Designing a small helical binder for a Flavobacterium porin

The target is a porin family protein from Flavobacterium, possibly a single domain of it. The binding site is a largely hydrophobic surface of strands and neighboring loops.

Target sequence: MKKSILVLVAIFAFSYANAQDNGFVKGNKFVEGSFSFRSGDVEDSWAFNPSMGYMLDNKWAVGGRLNFAGTEDNANNKESKIGFTAFARYYFLSLGASKSFNVYGEFGLGYSSVKDDPNVGPTSTDSAMNANIDLGMNYFFTNHWAATFKLANILSYNSTNPENGNNSSDLNVNVNLFNNIFAQPQFGLLYRW

The starting binder has 63 residues in two helices: DEEEEEEEKKKIAAAFLFFEFGSNYQAYFEAKKNGGNDEEVEELLKKTIAAFQRFLEALEELQ

The target's strands supply F101, M137, Y139, F149, F187 and the charged R38, while its loops add F141, F178 and P185. Every structure and change in binding here comes from computation, not from the lab. Each step mutates the best design so far, initially the starting binder.

1. Do E3N and K11V strengthen the binder's hold, given that E3 has no steady target contact and the backbone of K11 hydrogen-bonds to target Y139? No, predicted binding gets far weaker. No reliable pose emerges, and the effects of the two mutations cannot be separated.

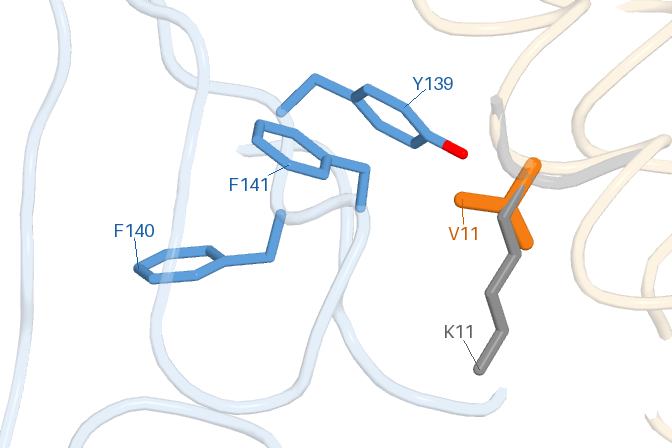
K11V beside target Y139, F140 and F141, with the old side chain gray, the new one orange and target residues blue. In every panel, a dashed line is a polar contact in that particular model; some don't hold up in repeat predictions, and the text doesn't count them.

2. Binder A14 rests on target Y139, and binder E30 forms a salt bridge with target R38. Is A14W with E30Q an upgrade or a downgrade? A large predicted downgrade, with no dependable placement. Tryptophan may crowd a tight spot, and neutral glutamine cannot keep the charge pair, so either could be responsible.

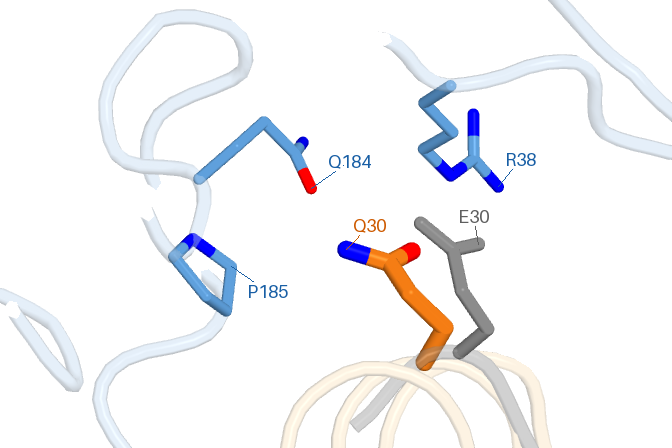
E30Q beside target R38, Q184 and P185.

3. Would K11F alone, at the position whose backbone bonds to target Y139, be preferred over the best design so far? No, the starting design is predicted to bind far better, and the variant's pose is uncertain. Phenylalanine could make the same backbone bond, so that contact does not explain the loss.

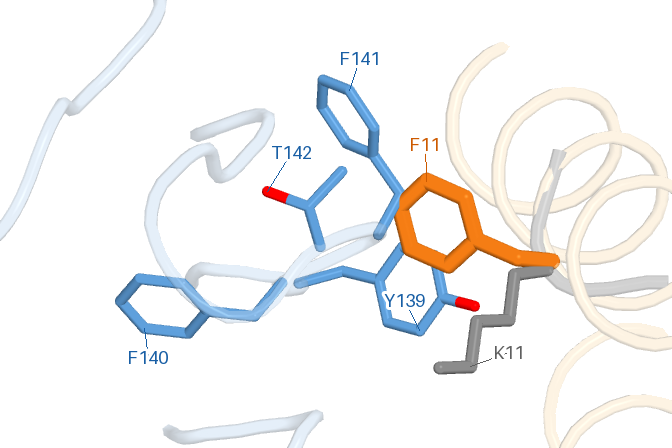
K11F beside target Y139, F140, F141 and T142.

4. Binder A14 touches target Y139, while binder Y25 lies against target F149, L151 and P185. Does A14R with Y25L outperform the best design so far? It underperforms badly in predicted binding and has no trustworthy pose. Arginine may force bulk and charge into a snug contact, or leucine may cover less surface than the ring.

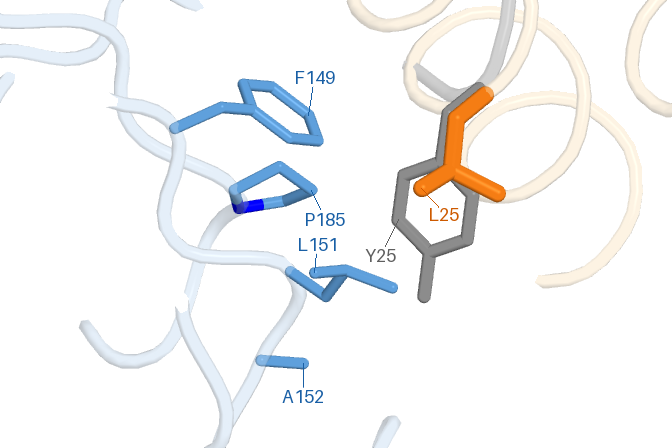
Y25L beside target F149, L151 and P185.

5. Does the binder attach better after E2W and Y25I, which replace a glutamate with no lasting contact and that same tyrosine? No, it is expected to attach much less well. Its placement is unclear, but a second loss involving Y25 suggests that the ring matters.

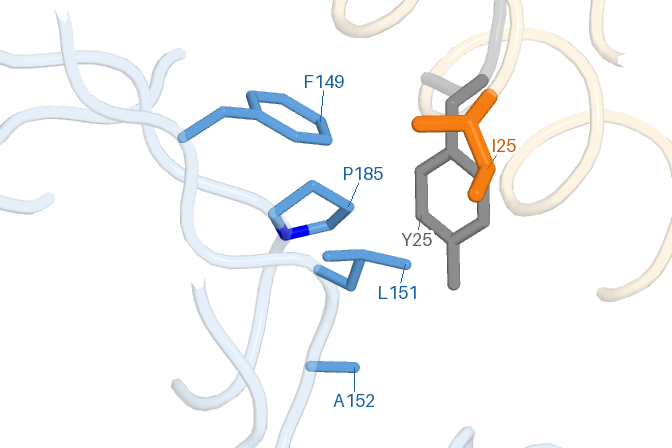
Y25I beside target F149, L151 and P185.

6. Does pairing E3D with K11F tighten the hold, when E3 has no regular partner and K11 has its backbone bond to target Y139? No, computed binding is far weaker, again without a settled pose. K11F alone is enough for such a loss, and shortening the acid at position 3 does not rescue it.

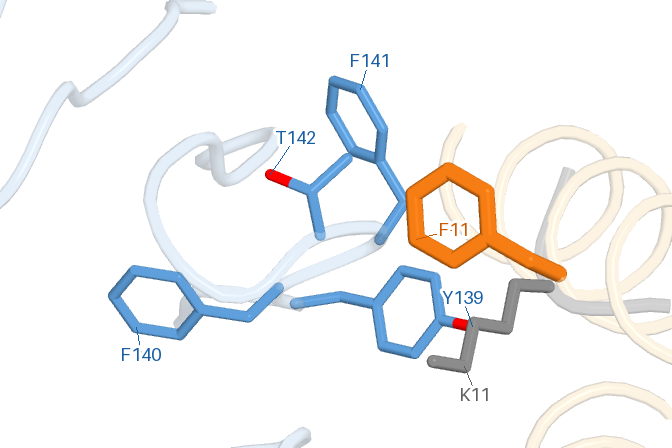
K11F with target Y139 through T142.

7. Binder F29 sits against target F178 and P185. Is F29K a move up or down? Down, by prediction. Lysine hydrogen-bonds to the backbone of target N180, but the pose shifts and binder K32 and K33 lose touch with target F178. The polar bond is probably poor compensation for the ring's packing.

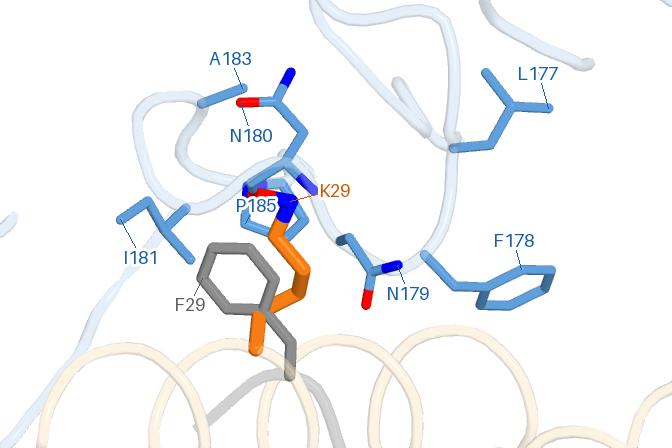
F29K among target F178, N180 and P185.

8. Binder E3 has no stable contact, and the terminal Q63 leans on target G96. Would E3Y with Q63V be the preferred design? No, predicted binding is about equal. Y3 finds no steady partner, and V63 only grazes target A97 and S98, so these end positions seem to contribute little.

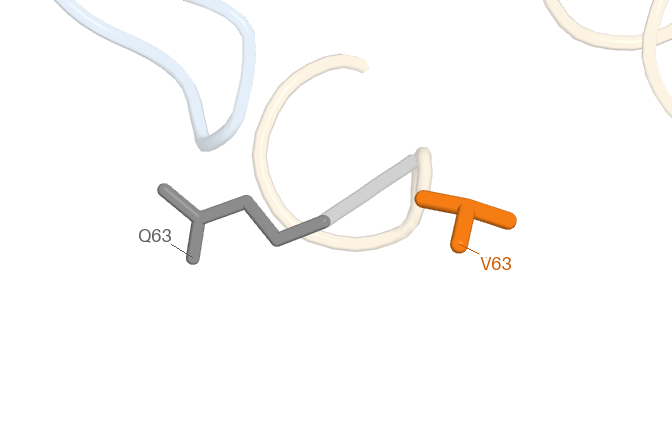
Q63V, with no target residue near enough to be drawn.

9. Binder K32 lies against target F178. Is it fair to say that K32V outperforms the best design so far? It is: predicted binding improves, and K32V is carried forward. Valine touches the same target ring, where a compact nonpolar side chain probably fits better than a flexible, charged one.

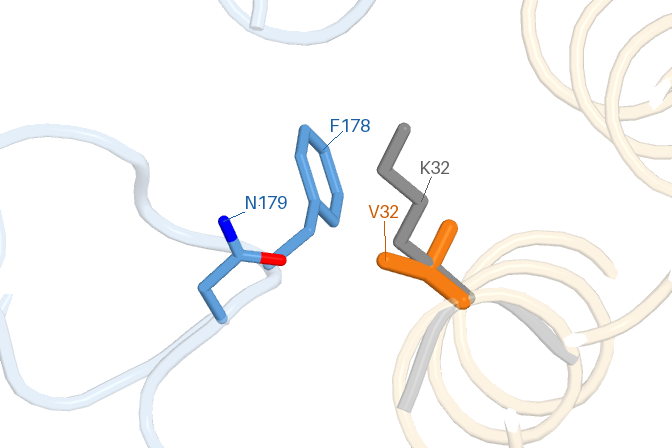
K32V beside target F178 and N179.

10. Binder F18 nestles among target F101, M137, Y139, A147, T148 and F149, while binder F29 meets target F178 and P185. Is attachment better after F18L and F29T? No, it is modelled as far poorer than with K32V alone, and no convincing pose appears. Both rings go at once, and either may leave a gap in the packing.

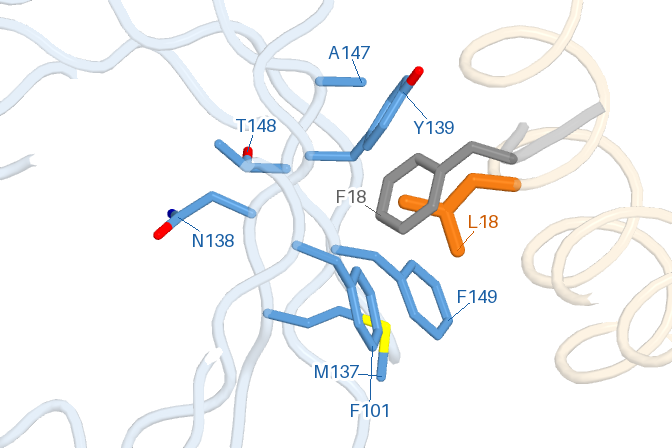
F18L among target F101, M137, Y139 and F149.

11. Binder S23 just brushes target F187. Binder Y25 now touches target F149, L151, F178 and P185 and hydrogen-bonds to the L151 backbone. Do S23D and Y25M strengthen the hold? No, predicted binding falls sharply, leaving the pose in doubt. The cause could be a new charge near a greasy surface, the loss of tyrosine's ring and hydroxyl, or both.

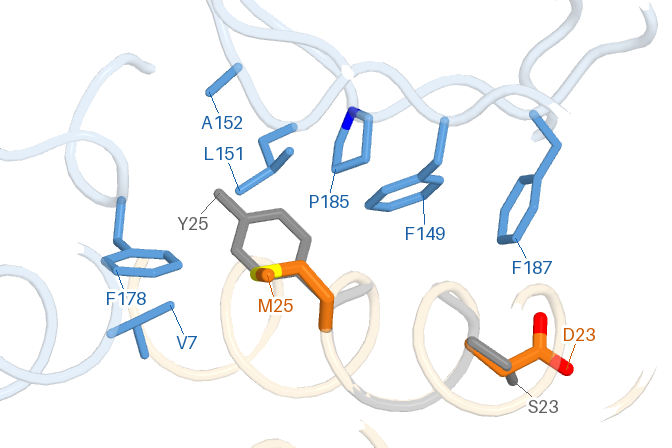
Y25M and S23D with target F149, L151, F178, P185 and F187.

12. Is F18V alone, replacing the ring cradled by target F101, Y139, F149 and their neighbors, an upgrade or a downgrade? A steep downgrade in computed binding, with no secure placement. Valine is hydrophobic too, but probably too short to span this patch.

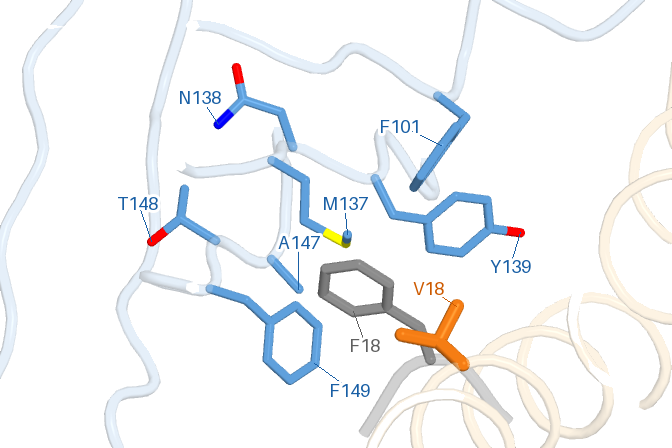
F18V among target F101, M137, Y139 and F149.

13. Would F29Y, adding a hydroxyl to the ring that meets target F178 and P185, be preferred? No, neither version is predicted to bind better, so F29 stays. Tyrosine lies along target F182, A183, Q184 and P185 and hydrogen-bonds to the F182 backbone, while binder L59 replaces Q63 against target G96. Keeping a ring seems to preserve packing that lysine cannot.

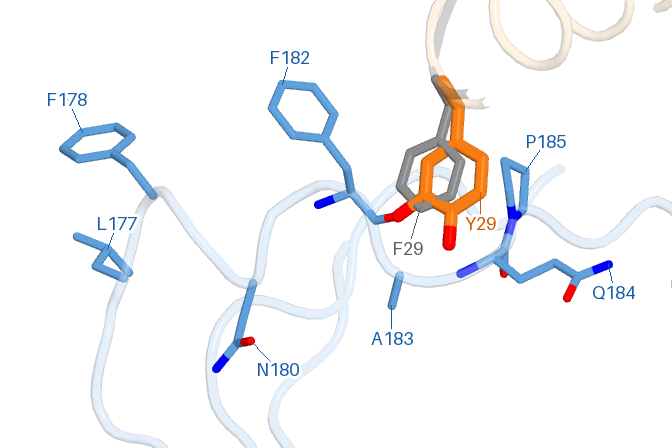
F29Y among target F178, F182, A183, Q184 and P185.

14. Binder F18 fills the patch around target Y139, and binder Y25 packs and bonds at target L151. Does F18Y with Y25M outperform the best design so far? No, predicted binding falls far short, and the pose is unresolved. Burying a hydroxyl at position 18 may be costly, but Y25M also appears in step 11 and could account for the loss.

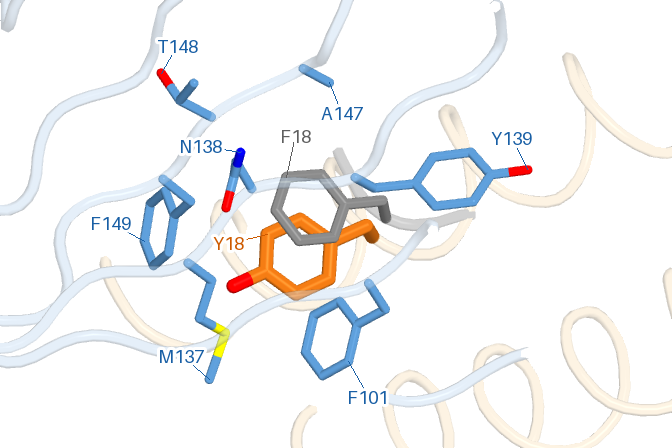
F18Y among target F101, M137, Y139 and F149.

15. Binder A15 touches target Y139 and F141, while binder Q26 only skims target F37, P185 and F187. Does the binder attach better after A15L and Q26I? Yes, it is predicted to, and both are carried forward. L15 keeps alanine's partners, and I26 settles against target F149, P185 and F187. Binder K11 loses a contact with target F141, and binder L59 takes over target G96 from Q63. Fuller hydrophobic packing is the likely reason, though neither mutation can be credited alone.

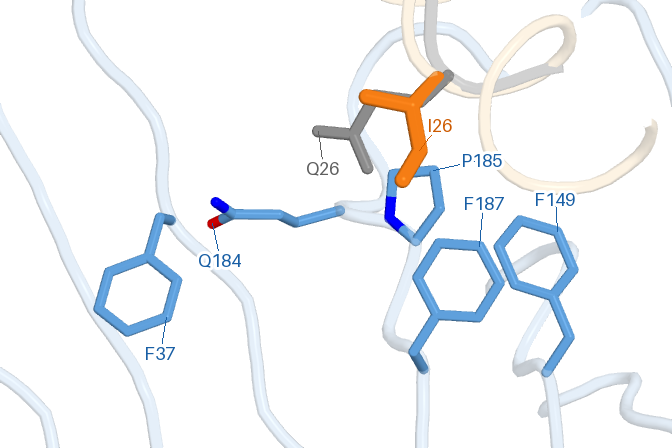
Q26I among target F37, F149, P185 and F187.

16. Binder I12 makes no consistent target contact. Does I12F strengthen the hold? No, predicted binding stays roughly where it was, so I12 remains. The new ring reaches target F141, and binder Y28 picks up target F178, but these added contacts bring no clear gain.

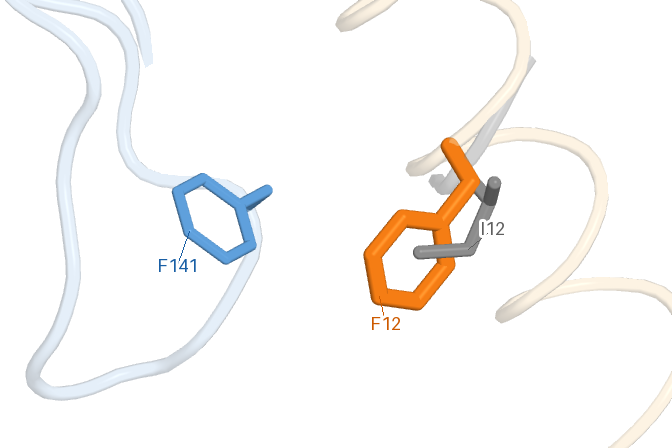
I12F beside target F141.

The best design overall comes from step 15 and carries A15L, Q26I and K32V. Its interface is confidently modelled, and it is predicted to bind far better than the start.

Final sequence: DEEEEEEEKKKIAALFLFFEFGSNYIAYFEAVKNGGNDEEVEELLKKTIAAFQRFLEALEELQ

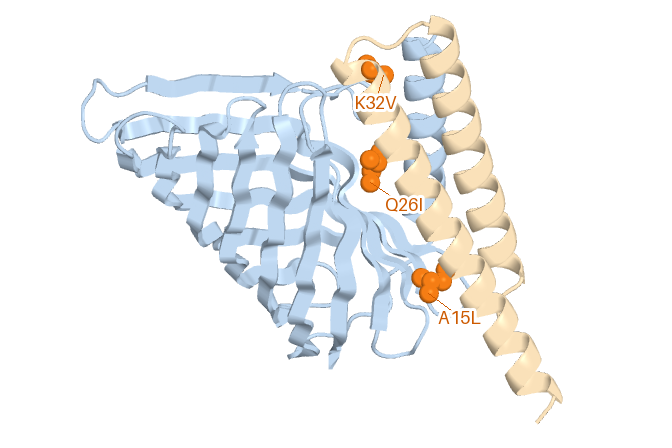
The final complex, with the target pale blue, the binder pale orange and the side chains changed from the start as orange spheres.

So what does this target want? The predictions favor a hydrophobic helix face laid across its strands. On the binder, that means phenylalanine at 18 for the patch around target Y139 and F149, and an aromatic ring at 29 beside target P185. Tyrosine at 25 also seems important, although it is only ever changed alongside another residue. Binder F19, F21, F52, F55 and L59 extend the packing but are untested.

Around this core, the predictions favor aliphatic side chains: valine at binder position 32, and leucine at 15 together with isoleucine at 26. They support keeping binder K11 and, less certainly, the small A14 and the salt bridge from E30 to target R38. They disfavor a small side chain at 18, lysine at 29 and phenylalanine at 11, and they show no clear reward for extra rings at 3 or 12. Hydrophobicity appears to help most where the binder already meets a nonpolar part of the target.